# Side-chain changes in a nanobody designed against a Rhizobiaceae cupredoxin family protein

Target, a cupredoxin family protein from Rhizobiaceae (possibly one domain): MLKQLWTTALALSLLSATALAHDHQHGVAPVQDEVMLGVPGDASDVSETVVISMKETPEGGMLFEPAIVSAKAGETLRLLLRNNGETDHEFILAGPEELEEHREMMKEFPDMHHEDANSIRLAPGSSGEIIWKFGQSGSIDFACLIPGHYEAGMHGRVDIGAK

Starting nanobody (both chains are numbered sequentially): QVQLQESGGGLVQAGGSLRLSCAVSGIEGVPRYMYWYRQAPGKQRELVAIITRSRNPNYADSAKGRFTISRDNTKNTVYLQMDNLKPEDTAVYYCNALVRGEQYWGQGTQVTVSS

This is the structural model for those sequences.
Amino acid sequence: MLKQLWTTALALSLLSATALAHDHQHGVAPVQDEVMLGVPGDASDVSETVVISMKETPEGGMLFEPAIVSAKAGETLRLLLRNNGETDHEFILAGPEELEEHREMMKEFPDMHHEDANSIRLAPGSSGEIIWKFGQSGSIDFACLIPGHYEAGMHGRVDIGAK
Amino acid sequence: QVQLQESGGGLVQAGGSLRLSCAVSGIEGVPRYMYWYRQAPGKQRELVAIITRSRNPNYADSAKGRFTISRDNTKNTVYLQMDNLKPEDTAVYYCNALVRGEQYWGQGTQVTVSS
Repeated sequence: MLKQLWTTALALSLLSATALAHDHQHGVAPVQDEVMLGVPGDASDVSETVVISMKETPEGGMLFEPAIVSAKAGETLRLLLRNNGETDHEFILAGPEELEEHREMMKEFPDMHHEDANSIRLAPGSSGEIIWKFGQSGSIDFACLIPGHYEAGMHGRVDIGAK
Repeated sequence: QVQLQESGGGLVQAGGSLRLSCAVSGIEGVPRYMYWYRQAPGKQRELVAIITRSRNPNYADSAKGRFTISRDNTKNTVYLQMDNLKPEDTAVYYCNALVRGEQYWGQGTQVTVSS
């Protein structure tokens, strides 16, 4: 019998979850964090491309460079991700609840991963992109949640300013 | 309370197909991650497939090319289409959902593949 449960310290949110616009098959209400997080963007709406490097340091750290990205509310950015390191890395842009759920999944299944409109896993030397239309003013985190990588420093954020 | 109910298991000859279903109830919205696991007699439970809310699938090596996970978010139901079944696929198949950091399990459905 599998062990049930991993995490307990999660603060309970009472929000109704709904599917994002990218997943639009109908019926299920959209995810509430579209207002804060944003939605998958349209390539024709991209205002700027931001290059983000993924790498390891000689001291054994791991990082995104830059670790802080600026966007305007409602702006669509192309996030061009380049793995300049020697190991697999991940980029996931998400709110706290999604990051925690992803972290728990990755602890149990570190070699299984998925791609979605807000996340990508890259082998050494490869590149990929996420096109994202940001929501309202605030701050949204991104991370690599391959086990050990976040703890080695591999996280950052997007600061969303006024239009 | 979140509840998961599997169905669709049964006896099938090698080379055959089965489609498993898992209905989720007791939740607002749909789970971000849905999983199929299996447990053969005398073995540990193992992951077969995962699907995200956006319907992006991932598979264990033993399932690639033969099994297809899908979901219908309007019915809050996940499916496992199993084709070209082999005797080594014989197991109890479990549905699992990760909801707000907690895993919820169904009771399982038996799949038996005869040679």

All structures and effects described here were predicted by a structural model and, though plausible, remain unverified by experiment.

## Step 1: N56T and R100W

N56T and R100W were predicted to weaken complex formation relative to the starting design, which remained the current lead. In CDR2, N56 had hydrogen-bonded to the backbone of target E115; in CDR3, R100 had formed a salt bridge with target E97. Threonine has less reach and tryptophan no charge, but the variant could not be placed reliably on the target, leaving the cause unresolved.

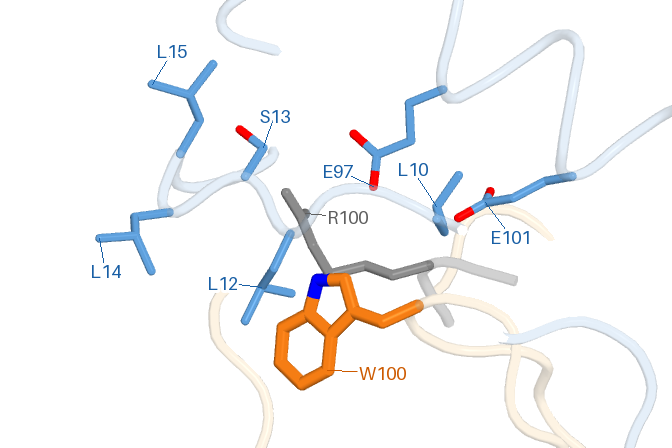
R100W near target E97 and E101, with the variant overlaid on the earlier pose (old side chain gray, new orange, target residues blue). Here and below, any dashes link polar atoms that lie close in one sampled model; the text goes by what most predictions agree on, which may be fewer bonds.

## Step 2: R32W and L98R

The predicted binding outcome for R32W and L98R was a gain, and the variant became the current lead. In CDR1, W32 gave up salt bridges with target E98 and E101 and instead lay against these residues and E97. In CDR3, R98 replaced a leucine contact with target E101 by a salt bridge with E108, and the binder shifted. The acidic helix apparently accommodated both a broad ring and a relocated positive charge, although their contributions were not separated.

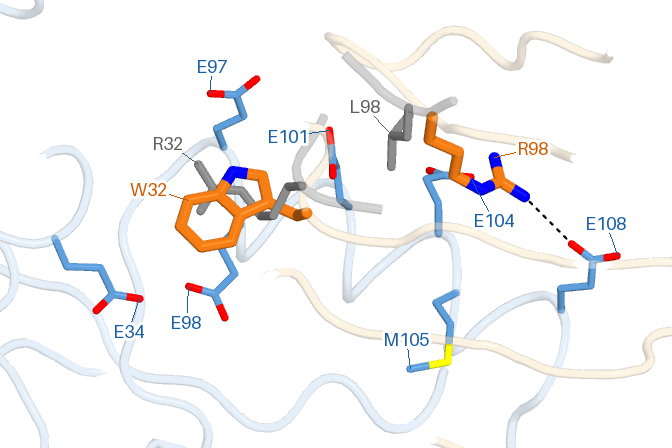
R32W and L98R with target E97, E98, E101 and E108.

## Step 3: G29S and W32K

Within the binder, G29S and W32K left predicted affinity about the same, and neither was kept. CDR1 position 29 made no lasting target contact with either residue. In a shifted pose, K32 replaced the tryptophan's ring contacts with salt bridges to target E98 and D116 and a hydrogen bond to N118, still touching E98 and E101. Charge pairing and aromatic packing thus seemed comparably useful here.

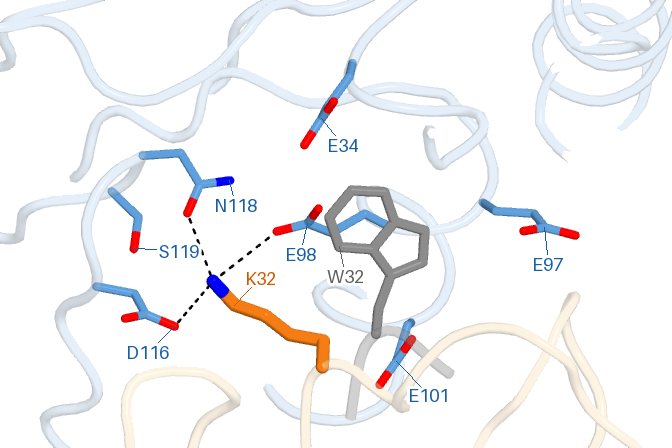
W32K with target E98, E101, D116 and N118.

## Step 4: G29R and S54Y

For G29R and S54Y, the predicted consequence was a large gain, making this variant the current lead. R29 formed salt bridges with target E97 and E101, where glycine had offered nothing. In CDR2, S54 had only hydrogen-bonded to target D116; Y54 kept a hydrogen bond to it through the backbone and nestled against P40, D116, A117, N118 and W132. As the pose shifted, binder R53 also paired with target E34 and E98. Added charge complementarity and ring burial probably both helped.

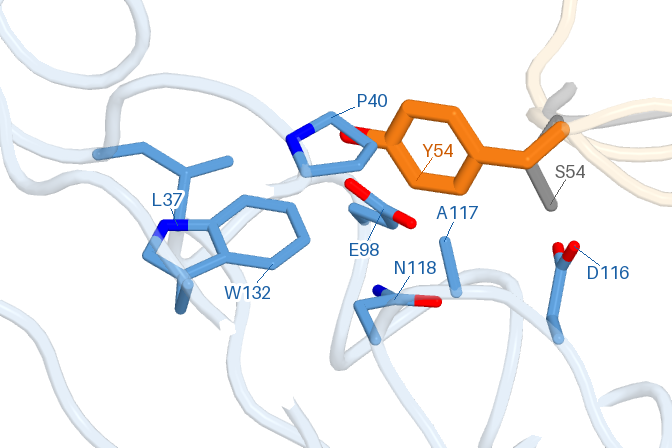
S54Y with target P40, D116, A117, N118 and W132, the old binder overlaid on the new pose.

## Step 5: R29S and T52H

Against the current lead, R29S and T52H gave a predicted loss and were dropped. S29 surrendered the salt bridges with target E97 and E101 and merely grazed V31. In CDR2, H52 hydrogen-bonded to target E98, whereas threonine had bonded to D116. The binder moved, and its Y54 lost hold of target D116, so disruption in either loop could have been responsible.

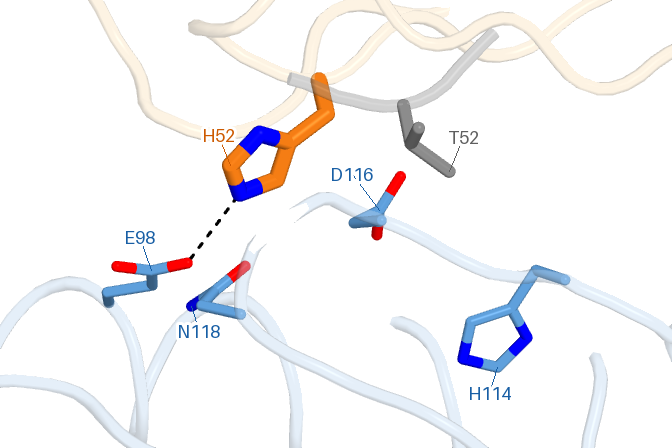
T52H with target E98, H114 and D116.

## Step 6: R29K and I50R

R29K and I50R sharply decreased predicted affinity and were rejected. K29 retained the salt bridge with target E97 but not E101. In CDR2, I50 had rested against target F109 and M112; R50 left F109 and hydrogen-bonded to H114. In the altered pose, binder Y33 and Y35 lost target M105. A charge on this hydrophobic patch was a plausible cause, though it was not tested alone.

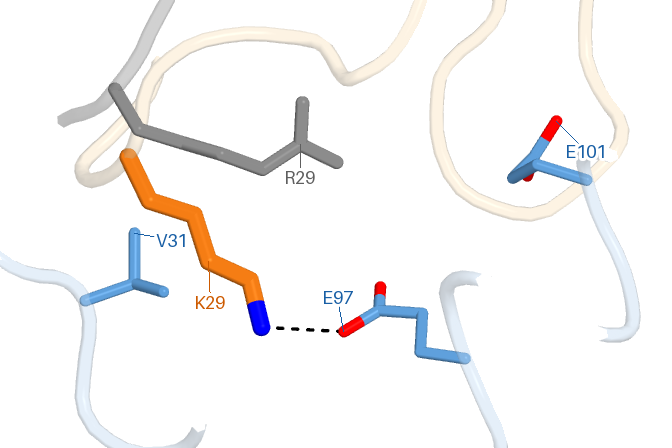
R29K with target V31, E97 and E101.

## Step 7: R29N and Y54S

Complex formation was predicted to suffer with R29N and Y54S, so the current lead stood. N29 only brushed target E97, and S54 hydrogen-bonded to D116 without covering the surface around P40 and W132. The pose changed, and binder R53 lost its salt bridges with target E34 and E98. Small polar residues apparently could not replace the charge and ring together.

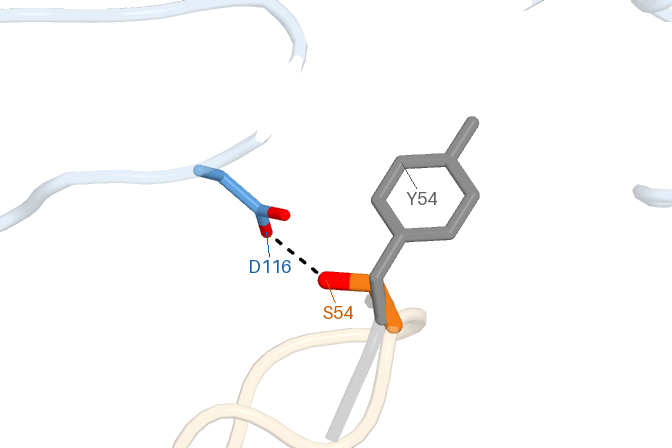
Y54S beside target D116, the old binder overlaid on the new pose.

## Step 8: Y33S and R98H

The computed binding outcome for Y33S and R98H was a large loss, and both were discarded. In CDR1, Y33 had contacted target E101, H102 and M105 and hydrogen-bonded to H102, while R98 had paired with E108. No dependable binding arrangement emerged for the variant. Serine lacks the ring and histidine is mostly uncharged, so two anchors on the helix were probably removed at once.

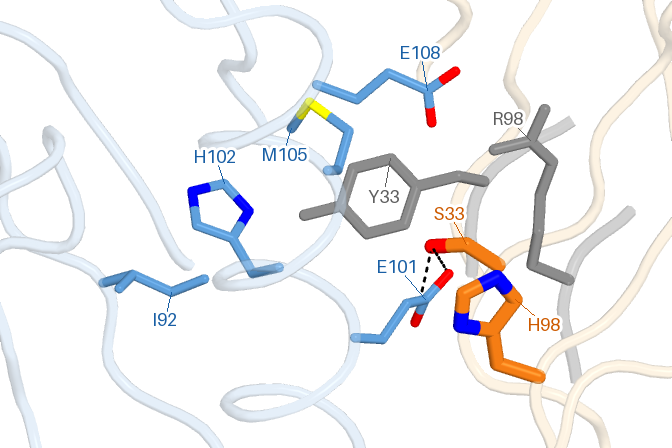
Y33S and R98H with target E101, H102, M105 and E108.

## Step 9: Y35L and R98Y

Y35L and R98Y lowered the binder's predicted affinity and were not retained. In CDR1, Y35 had touched target M105 and F109, whereas L35 reached only F109. Y98 contacted target M105 but reduced the salt bridge with E108 to a hydrogen bond, and framework Y37 lost its own bond to E108. A weaker hold on this glutamate may have contributed.

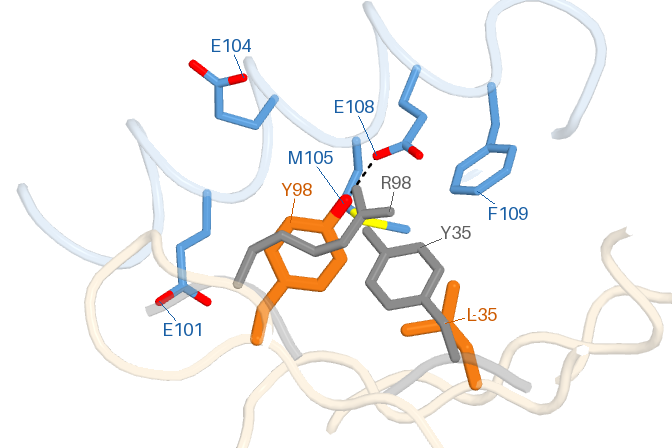
R98Y and Y35L with target M105, E108 and F109.

## Step 10: V30I and T52F

The modelled effect of V30I and T52F on complex formation was a gain, and the pair entered the current lead. CDR1 position 30 had no persistent target contact before or after. F52 sacrificed threonine's hydrogen bond with target D116 but lay against M105, H114 and D116, while binder N56 gained a backbone hydrogen bond to D116. Binder R29 lost its pairing with target E101. The contacts pointed to the ring filling space between the target's helix and loop, though an indirect effect of I30 could not be excluded.

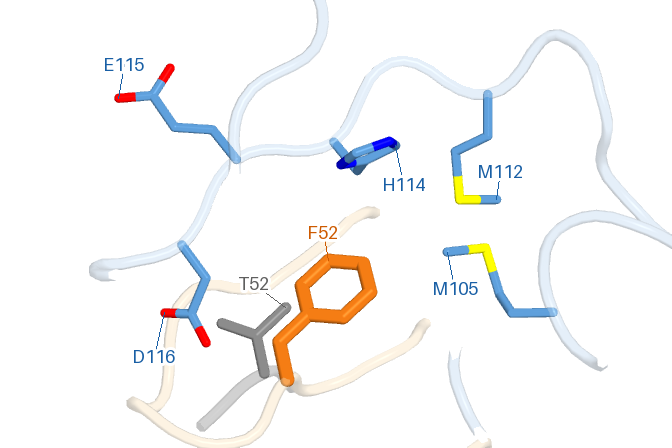
T52F with target M105, H114 and D116.

## Step 11: Y54G and N56S

Compared with the current lead, Y54G and N56S produced a large predicted loss and were abandoned. Glycine vacated the tyrosine's site by target P40 and W132, scarcely reaching D116. S56 hydrogen-bonded to target D116 but lacked asparagine's bond to the E115 backbone. With the pose displaced, binder F52 also left target D116, suggesting that the CDR2 residues supported one another.

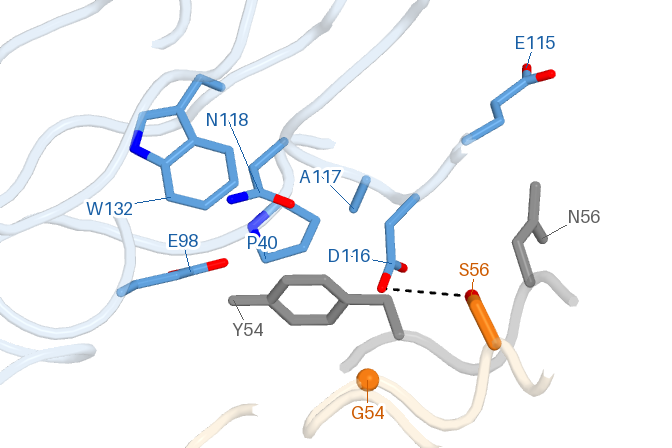
Y54G and N56S with target P40, E115, D116 and W132.

## Step 12: Y35K and R53W

Predicted affinity fell steeply with Y35K and R53W, and neither was carried forward. K35 exchanged tyrosine's contact with target M105 for a salt bridge with E108. W53 lay against target D33, E34 and L37, forfeiting arginine's salt bridges with E34 and E98, and the binder shifted. The new contacts evidently did not compensate, perhaps because a ring suited this acidic site poorly.

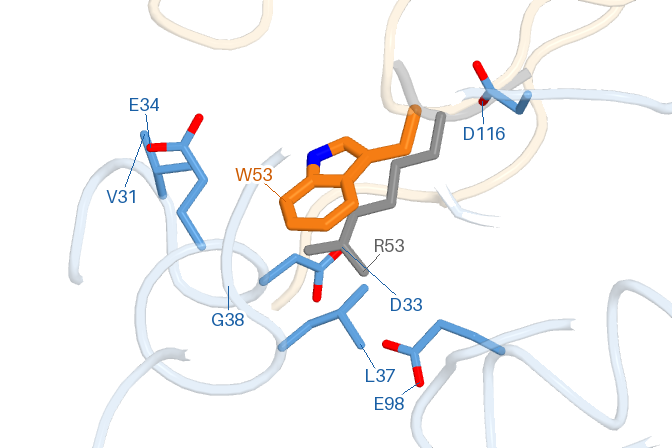
R53W with target D33, E34, L37 and E98.

## Step 13: Y54R and R98Y

Y54R and R98Y were expected to impair complex formation, leaving the current lead unchanged. Of the target residues that Y54 had covered, R54 contacted only P40. Y98 stayed against target E104 but lost the salt bridge with E108, and binder Y37 again lost its hydrogen bond there. Exchanging ring and charge between these sites seemed to suit neither.

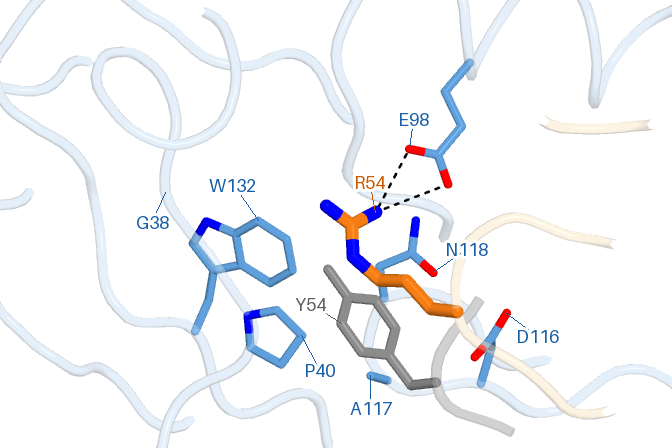
Y54R with target P40, D116, N118 and W132.

## Step 14: F52H and R98Y

The predicted result of F52H and R98Y, relative to the current lead, was a large loss, and both were set aside. H52 again hydrogen-bonded to target E98, abandoning phenylalanine's contacts with M105, H114 and D116. Y98 offered target E108 a hydrogen bond in place of a salt bridge. The pose shifted, possibly because the polar histidine drew CDR2 toward another partner.

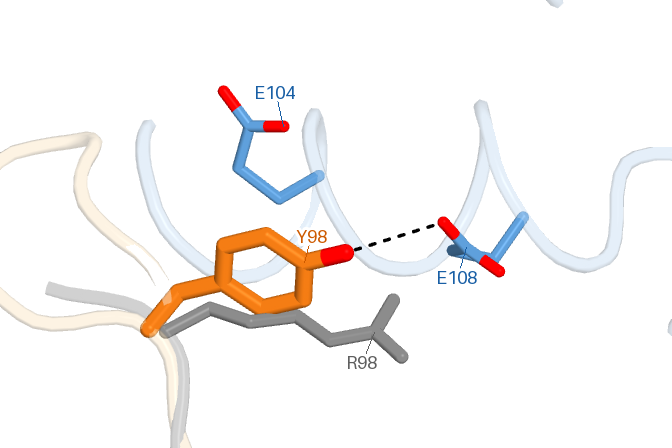
R98Y with target E104 and E108, the old binder overlaid on the new pose.

## Step 15: R98K and R100N

R98K and R100N did not appreciably alter predicted affinity, and the current lead was kept. Like arginine, K98 lay along target E104 and paired with E108. N100 lost the salt bridge with target E97 and only skimmed E100. This suggested that either long cation served at position 98 and that the charge at 100 was dispensable, although a new salt bridge between binder R53 and target D33 may have compensated.

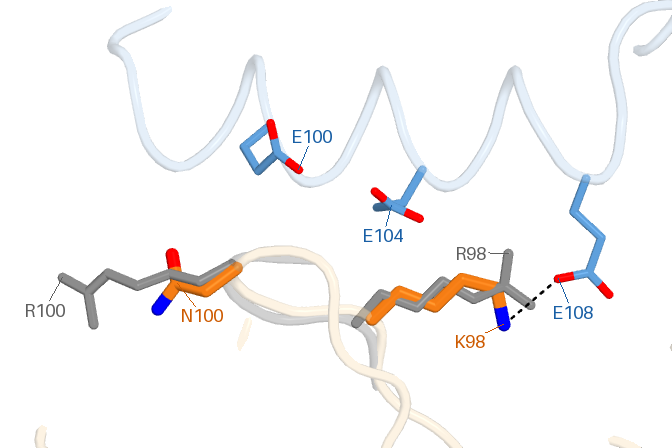
R98K and R100N with target E100, E104 and E108, the old binder overlaid on the new pose.

## Step 16: R53N and Y54T

For R53N and Y54T, the predicted effect on complex formation was a large loss, and they were not adopted. N53 had no stable target contact, where arginine had paired with E34 and E98. T54 hydrogen-bonded to target D116 but left the tyrosine's wider site uncovered. The binder shifted and its F52 lost target M105, consistent with removal of two neighbouring CDR2 anchors.

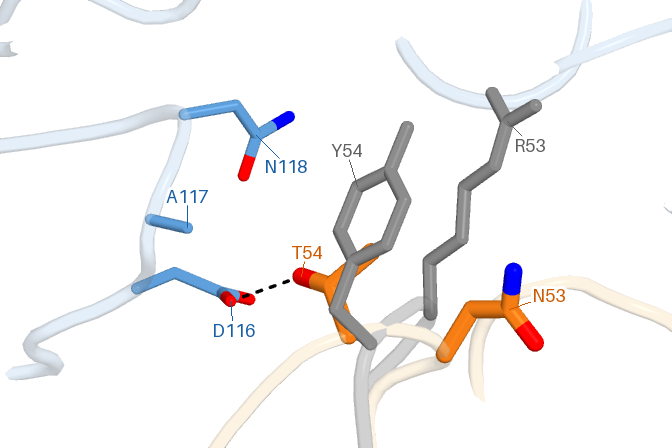
Y54T and R53N with target D116, A117 and N118, the old binder overlaid on the new pose.

## The final design and what the target favors

The best design, from step 10, carried G29R, V30I, R32W, T52F, S54Y and L98R. It was predicted to bind far better than the starting nanobody, through a confidently modelled interface.

Final sequence: QVQLQESGGGLVQAGGSLRLSCAVSGIERIPWYMYWYRQAPGKQRELVAIIFRYRNPNYADSAKGRFTISRDNTKNTVYLQMDNLKPEDTAVYYCNARVRGEQYWGQGTQVTVSS

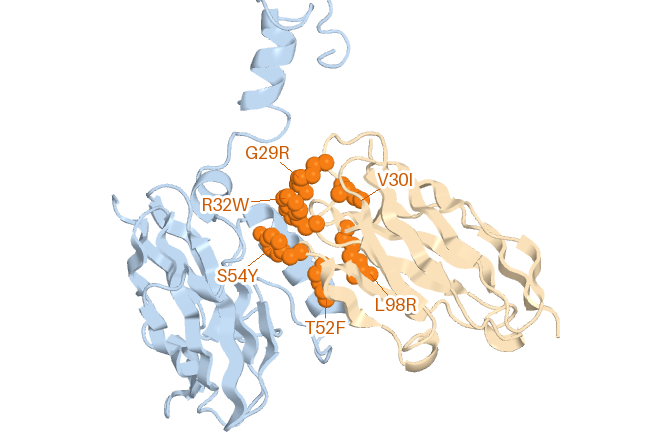
The final complex, with the target pale blue, the binder pale orange and side chains differing from the start shown as orange spheres.

The predictions favored long, positive side chains facing the target's glutamates: binder R29 at E97, R53 at E34 and E98, and arginine or lysine at binder position 98 facing E108. The charge of binder R100 seemed less important, and position 32 accepted tryptophan or lysine.

They also favored rings and nonpolar side chains on the less charged surfaces: binder Y54 by target P40 and W132, F52 by M105 and H114, Y33 and Y35 along the helix at M105, and I50 over F109 and M112. Binder N56 added hydrogen bonds to the target loop at E115 and D116.

Because changes came in pairs, the cautions are inferences. The predictions disfavored variants with a charge at binder position 35 or 50, histidine at 52, a small residue at 33, a small or charged residue at 54, or a neutral residue in place of the arginine at 29, 53 or 98.